# Designing a helical minibinder for homogentisate 1,2-dioxygenase

The starting design is a 63-residue minibinder whose two helices lie against strands and loops of its target, homogentisate 1,2-dioxygenase from Xanthomonadaceae (possibly one domain of it).

Target: MRLKNLLPAPLLLLAGALNAQSLPVGCDTFSWDVADELAVLRTEPRPIIVSDGSPGSEVRIELGSFRRAILRPQAEVRLAARPGKPMLEDDASGGLLTFRVPEDGRYRVSITTGHWIDVVDNGQVVRSLDFQGRRGCPLVHKIVEYDLPAGRDLQLQFIGGAALESGVAITRVRARK

Starting design: GLSREEVLELFEGIVQGFQRDLDFILRRFEREGSSEEVFAQDILDAFADFAEDLAALKRKMKA

Predicted starting complex, target first:
């Protein structure tokens, strides 16, 4: 190793790179194993302009991709379903993204803002199984878990947030042992 | 402006959301073994969310 040769070894200086990958304060208190979610959320998000819900306006999001959803004034959005939470902000933002899952199974939606989200299946809100929020985590605000069916389009509906953008990723929950 | 009925409906929705948050937090602590530190942080976050919702309702009432 470098220490015998009296230079800082690249491997030892990589400890600084490992520290750069350490979880920020506030992201280490999730009661779930969220390592997969946080790994996606550490990547650079690519922009995506959400749909306003009008016919022919669908915008697709792929699983495992961290996107910066550019939202619309909520009043301009034709919602896919009645939201599961009261709409409290007059100047709120929202919008729709369309996705499919490759297999029936358990999935998580992670967002970086205080928006309310619903997954909608043919006009019906899919019941969330659980959710966990961390107001102090700079990587993610909320993770919501669902059992989702394969074989058809689902919509991710944003409402009720003040921010004009929201980071978003959809991930599969790996099977438990 | 909101009518009194609309204010009460929105407030009830806010309370229901807070109650649901607490139900999940208690389940994680009692049945899934979350630590006391995680439990305390979950409670604090739920109260912060509830306070933000009440502040938003207050702003909406003044609009």
């Amino acid at each position: 190793m470098r220490l015998k040769n009296l230079l800082p070894a690249p491997l030892l200086l990589l400890a600084g790179a490992l520290n750069a990958q350490s979880l920020p304060v506030g992201c280490d208190t999730f009661s779930w194993d969220v390592a997969d979610e946080l790994a996606v959320l550490r990547t650079e998000p690519r922009p995506i302009i959400v749909s306003d819900g009008s016919p022919g306006s669908e915008v697709r999001i792929e699983l495992g991709s961290f996107r910066r959803a550019i939202l619309r004034p909520q009043a301009e959005v034709r919602l896919a379903a009645r939201p599961g939470k009261p709409m409290l902000e007059d100047d709120a933002s929202g919008g729709l993204l369309t996705f499919r899952v490759p297999e029936d199974g358990r999935y998580r939606v992670s967002i970086t803002t205080g928006h309310w989200i619903d997954v909608v299946d043919n006009g019906q809100v899919v019941r969330s199984l659980d959710f966990q929020g961390r107001r102090g985590c700079p990587l993610v605000h909320k993770i919501v878990e669902y059992d989702l069916p394969a074989g058809r389009d689902l919509q991710l509906q944003f409402i009720g947030g003040a921010a004009l953008e929201s980071g978003v990723a959809i991930t599969r929950v790996r099977a438990r042992k | 402006g909101l009518s009194r009925e609309e204010v009460l409906e929105l407030f009830e929705g806010i309370v229901q959301g807070f109650q649901r948050d607490l139900d999940f937090i208690l389940r994680r602590f009692e049945r899934e073994g979350s630590s006391e530190e995680v439990f305390a942080q979950d409670i604090l976050d739920a109260f912060a969310d509830f306070a933000e919702d009440l502040a938003a309702l207050k702003r909406k009432m003044k609009a």

Binder helix 1 crosses the target strand around D130 and F131. Helix 2 presents acidic side chains to target K85, R134 and R135, and both helices touch target L88. All structures and outcomes here come from computer prediction, with nothing measured in a laboratory.

Every mutation is in the binder, and each mutant is built from and compared with the running best.

## 1. R20Q

Q: R20 in helix 1 rests against target W116. What does R20Q do?

A: The ranking holds about level, and R20 stays. Glutamine only grazes target S128, suggesting that the W116 contact contributes little here.

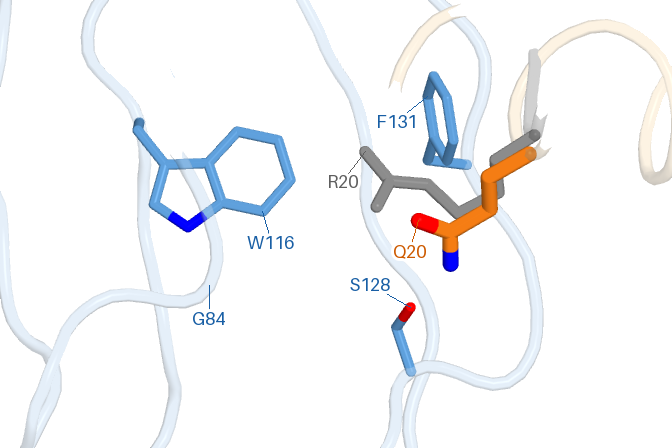
R20Q near target W116 and S128, with the old side chain gray, the new one orange and target residues blue. In every panel, a dashed line is a polar contact in that particular model; a bond that most other predictions lack is treated as absent in the text.

## 2. D21L, D53F, A56K

Q: D21 in helix 1 touches target F131. In helix 2, D53 forms a salt bridge with target K85 and, like A56, touches target L88. How do D21L, D53F and A56K fare?

A: The mutant ranks lower and is dropped. It has no reliable modelled placement. Losing a charge pair or crowding target L88 could be responsible.

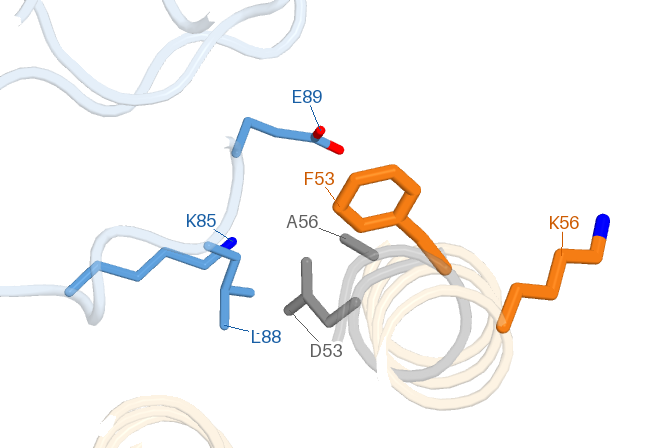
A56K and D53F laid onto the earlier pose, beside target K85, L88 and E89.

## 3. R28A, D49N

Q: R28 in helix 1 pairs with target D130, touches target Q132 and hydrogen-bonds to the target's F131 backbone. D49 in helix 2 pairs with target R135. What follows from R28A with D49N?

A: The modelled interface deteriorates, and neither is kept. The pose becomes uncertain, plausibly because each helix gives up a salt bridge.

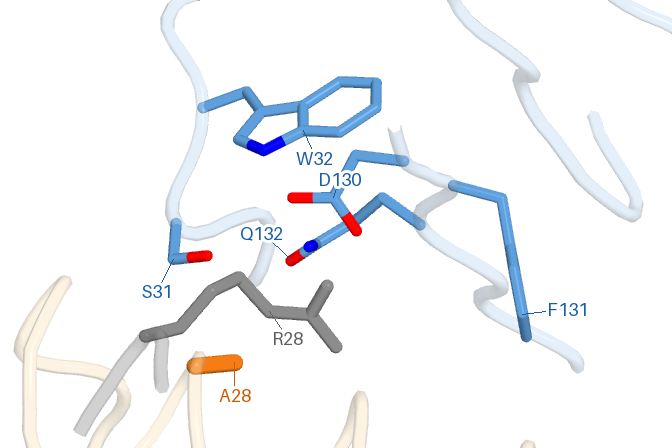
R28A beside target D130, F131 and Q132.

## 4. Q41V

Q: Q41 in helix 2 just brushes target T29. What does Q41V change?

A: The modelled interface improves, making this the running best. Valine packs against target T29 and R134, while binder R28, E37 and D45 gain packing contacts. A compact, nonpolar side chain probably suits the threonine methyl group and the arginine's hydrocarbon stem.

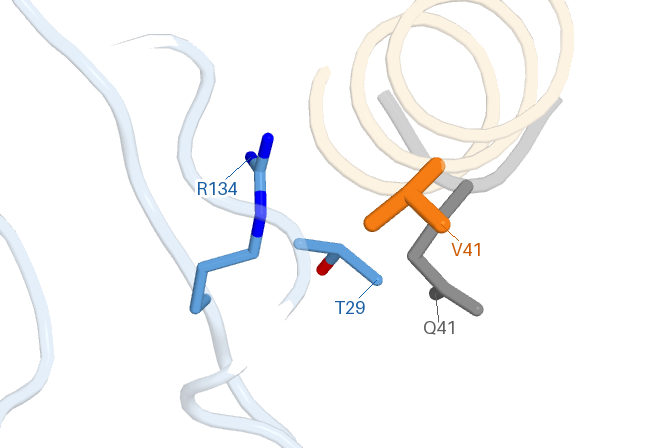
Q41V beside target T29 and R134.

## 5. V41Q, A56K

Q: In helix 2, V41 meets target T29 and R134, and A56 meets target L88. What happens with V41Q and A56K?

A: This mutant ranks far worse, lacks a dependable pose and is discarded. It amounts to the starting design plus A56K, which suggests that a long, charged side chain fits poorly beside target L88.

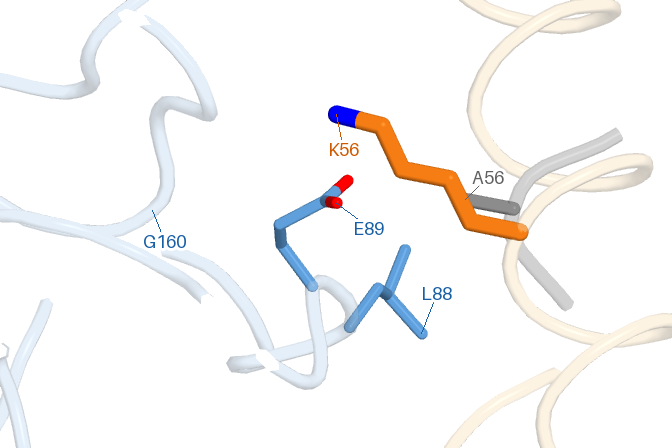
A56K near target L88 and E89.

## 6. R28K

Q: Binder R28 engages target D130, Q132 and the F131 backbone. How does R28K, which preserves the charge, compare?

A: The modelled interaction gets much weaker, so arginine stays. No trustworthy placement emerges. Lysine's single amino group probably cannot reproduce the spread of hydrogen bonds offered by arginine's flat guanidinium group.

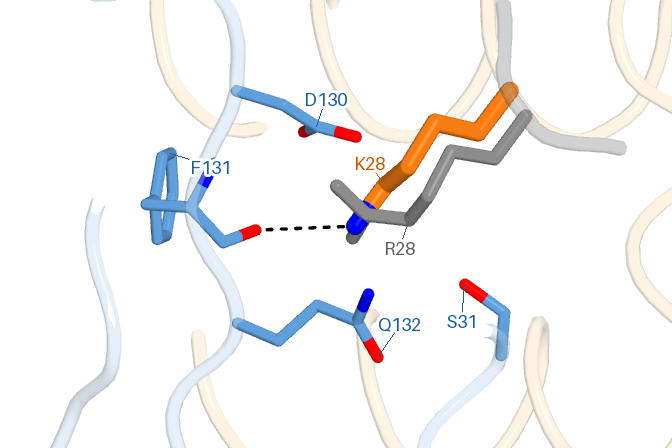
R28K beside target S31, D130, F131 and Q132.

## 7. G17H, F24N

Q: In helix 1, G17 has no consistent target contact, while F24 lies against target L129, D130 and F131. What do G17H and F24N do?

A: The mutant ranks higher, and both are carried forward. H17 packs against target K85, W116 and F131, and N24 hydrogen-bonds to target D130. Binder E9 gains a salt bridge to target R82, and R28 a hydrogen bond to target S31. Histidine may fill space that glycine leaves empty, although neither mutation is tested alone.

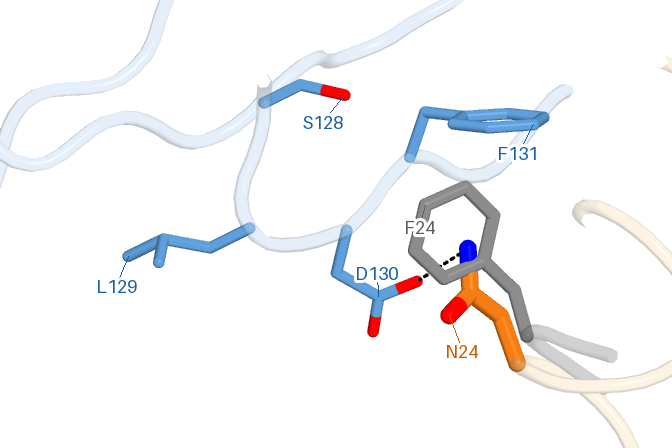
F24N beside target L129, D130 and F131.

## 8. L10V, R28E, D45L

Q: In helix 1, L10 touches target L88 and R28 pairs with target D130. In helix 2, D45 touches target G133 and pairs with target R135. What comes of L10V, R28E and D45L?

A: The modelled interface deteriorates sharply, and all three are dropped. The pose is unresolved. Putting a negative charge beside target D130 is a likely cause, though the other mutations may contribute.

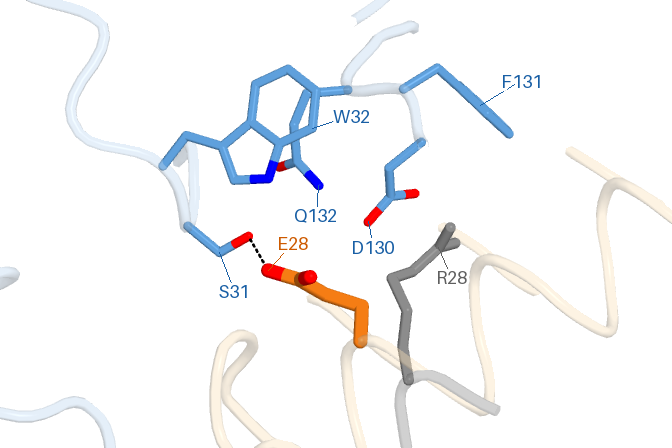
R28E near target S31, D130 and Q132.

## 9. E9K, R28N, D42S

Q: E9 and R28 in helix 1 and D42 in helix 2 form salt bridges with target R82, D130 and R134, respectively. How do E9K, R28N and D42S fare?

A: The mutant ranks far lower and is set aside. The binder shifts: K9 has no steady partner, N28 touches target L129 and S42 hydrogen-bonds to target D130. The original charge pairs probably help align the helices on the target.

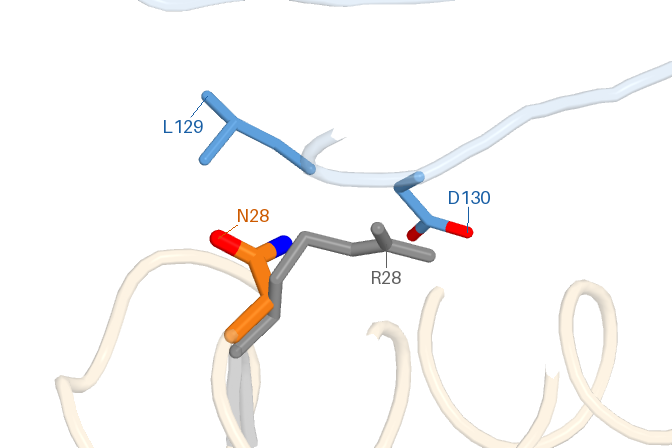
R28N near target L129 and D130, with the old binder laid onto the new pose.

## 10. R20H

Q: R20 in helix 1 now sits close to another positive residue, target R127. What does R20H do?

A: The modelled interaction gets weaker, and R20 remains. Histidine only skims target S128 and F131, and binder R28 loses its hydrogen bond to target S31. Arginine's reach may outweigh any repulsion, but the contacts do not settle this.

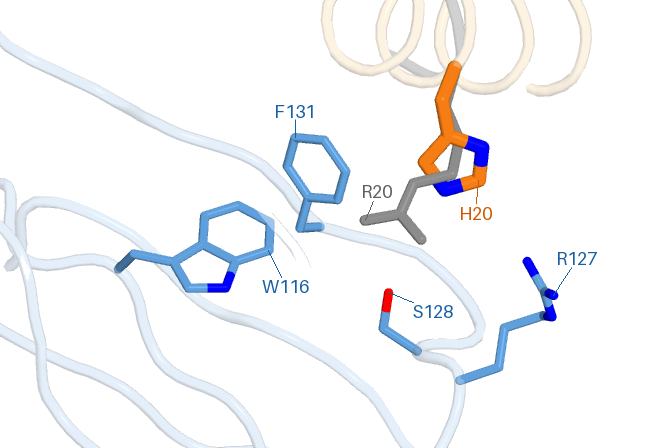
R20H near target R127, S128 and F131.

## 11. R28K, R59Y

Q: Binder R28 contacts target S31, D130, F131 and Q132, while R59 in helix 2 pairs with target E89. What about R28K with R59Y?

A: The mutant ranks much worse and cannot be placed reliably, so the running best stands. R28K alone causes a large drop in mutant 6 and may suffice here, leaving the tyrosine's effect unknown.

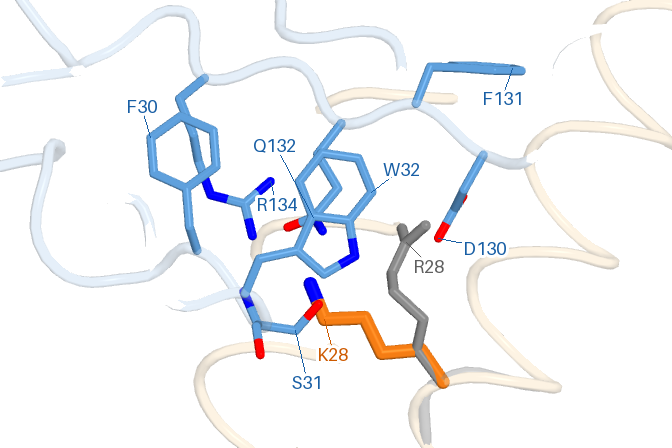
R28K laid onto the earlier pose, near target S31, D130 and Q132.

## 12. Q16E, D45E, R59K

Q: Q16 in helix 1 has no steady target partner. In helix 2, D45 meets target G133 and R135, and R59 pairs with target E89. What follows from Q16E, D45E and R59K?

A: The modelled interaction gets stronger, and all three enter the running best. E45 keeps the salt bridge to target R135, hydrogen-bonds to its backbone and packs along target G133, R134 and R135. Neither E16 nor K59 makes a steady contact. Glutamate's extra reach at position 45 is a plausible explanation, though it is not isolated.

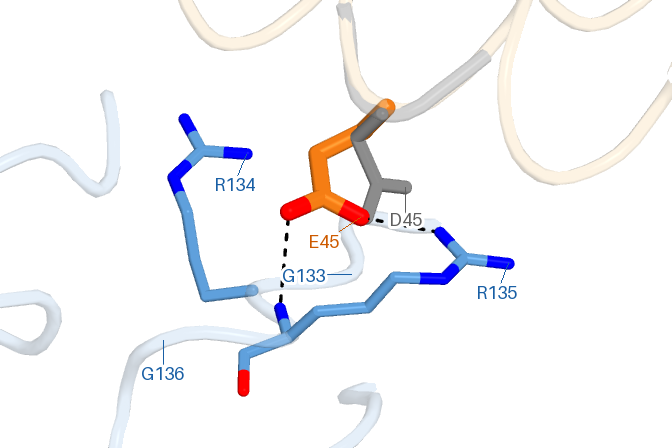
D45E beside target G133, R134 and R135.

## 13. R28K

Q: Binder R28 still contacts target S31, D130 and Q132, but no longer bonds to the target's F131 backbone. How does R28K fare in this setting?

A: The modelled interface deteriorates greatly, leaving no clear pose, and arginine is retained. Its advantage apparently extends beyond that backbone bond, perhaps to bridging target S31 and D130.

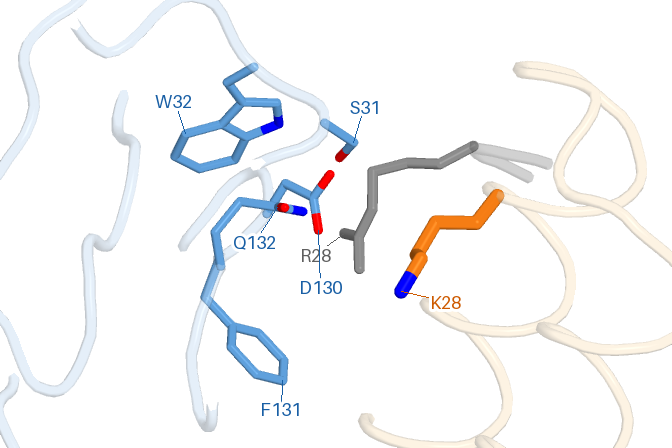
R28K beside target S31, D130 and Q132.

## 14. N24H, D53E

Q: N24 in helix 1 hydrogen-bonds to target D130, and D53 in helix 2 meets target K85 and L88. What do N24H and D53E change?

A: The ranking hardly moves, and neither is adopted. H24 packs against target D130 and F131, while E53 preserves aspartate's salt bridge and packing. The new ring contact may offset the lost hydrogen bond and some lost packing by binder H17, R20 and R28.

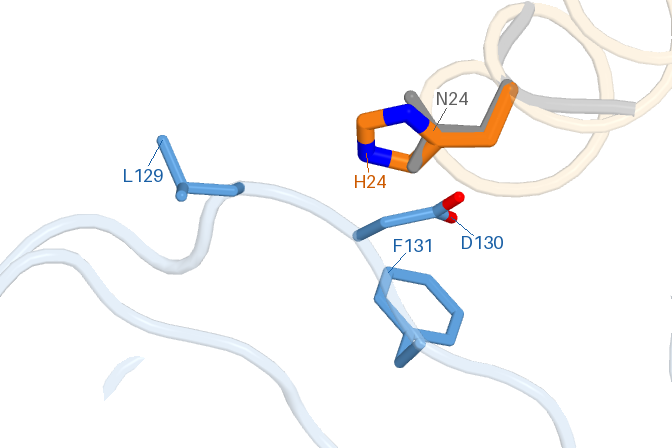
N24H beside target L129, D130 and F131.

## 15. R27D, A48L, D49Y

Q: R27 in helix 1 pairs with target D130. In helix 2, A48 touches target R135 and D49 pairs with it. What happens with R27D, A48L and D49Y?

A: This mutant ranks worse and is not kept. D27 has no steady contact, L48 still touches target R135, and Y49 packs against target F131, G133 and R135 and hydrogen-bonds to target H141. The added contacts seemingly cannot repay the lost salt bridges.

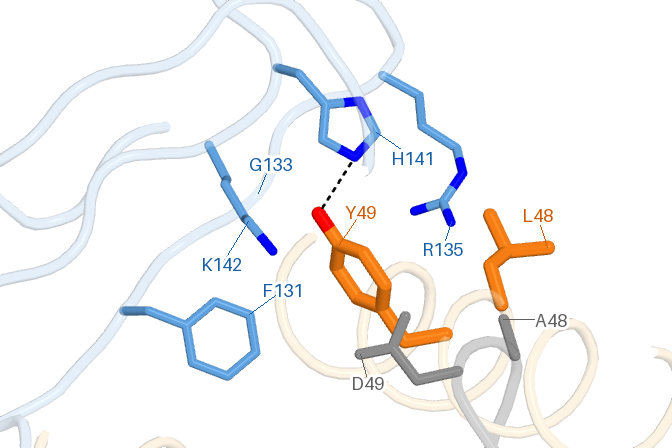
D49Y and A48L near target F131, R135 and H141.

## 16. R20H

Q: Binder R20 now packs against target R127 and hydrogen-bonds to the side chain and backbone of target S128. What does R20H do here?

A: The modelled interaction gets far weaker, so R20 stays. Histidine scarcely reaches target R127 and F131, and binder R28 and D53 lose some packing. The penalty probably exceeds that in mutant 10 because arginine now has hydrogen bonds to lose.

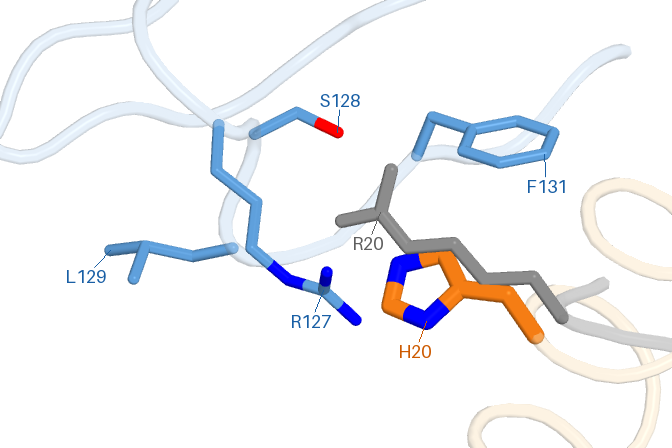
R20H beside target R127, S128 and F131.

## 17. D21A, E30V, S34A

Q: In helix 1, D21 touches target F131 and E30 has no steady partner. S34, in the connecting loop, grazes target S31. How do D21A, E30V and S34A compare?

A: The mutant ranks about the same, leaving the running best unchanged. Each new residue mirrors its predecessor's contacts or lack of them, suggesting that these polar groups add little to the interface.

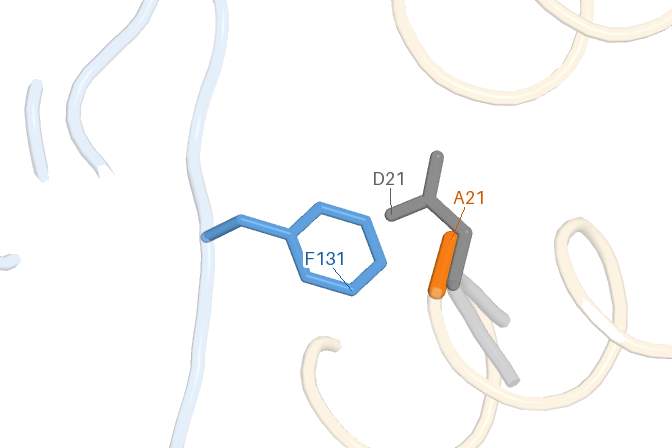
D21A beside target F131.

## The final design

The overall best is mutant 12, carrying Q16E, G17H, F24N, Q41V, D45E and R59K. It ranks far better than the start, and its interface is predicted with confidence.

Final design: GLSREEVLELFEGIVEHFQRDLDNILRRFEREGSSEEVFAVDILEAFADFAEDLAALKKKMKA

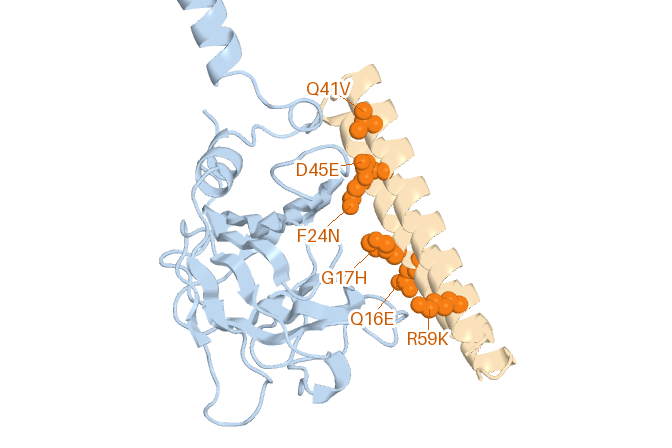
The final complex, with the target pale blue, the binder pale orange and side chains that differ from the start as orange spheres.

## What this target wants from a binder

On helix 1, the predictions most clearly favor arginine at position 28, reaching target S31, D130 and Q132. Every mutant that replaces it ranks lower, even with lysine. They also favor R20, especially once it bonds to target S128. H17 against target W116 and F131 is favored jointly with N24, which joins R27 at target D130. Positions 21, 24, 30 and 34 appear to allow some variation.

On helix 2, the predictions favor a compact nonpolar V41 against target T29 and R134, followed by an acidic face: D42, E45, D49 and E52 toward target R134 and R135, and an acid at position 53 toward target K85. Binder L10, I14, A56 and L57 give target L88 nonpolar surroundings.

The changes to avoid are replacing R28, putting histidine at 20 or lysine at 56 and, on the less direct evidence of combined mutations, trading salt bridges for bulky hydrophobic side chains.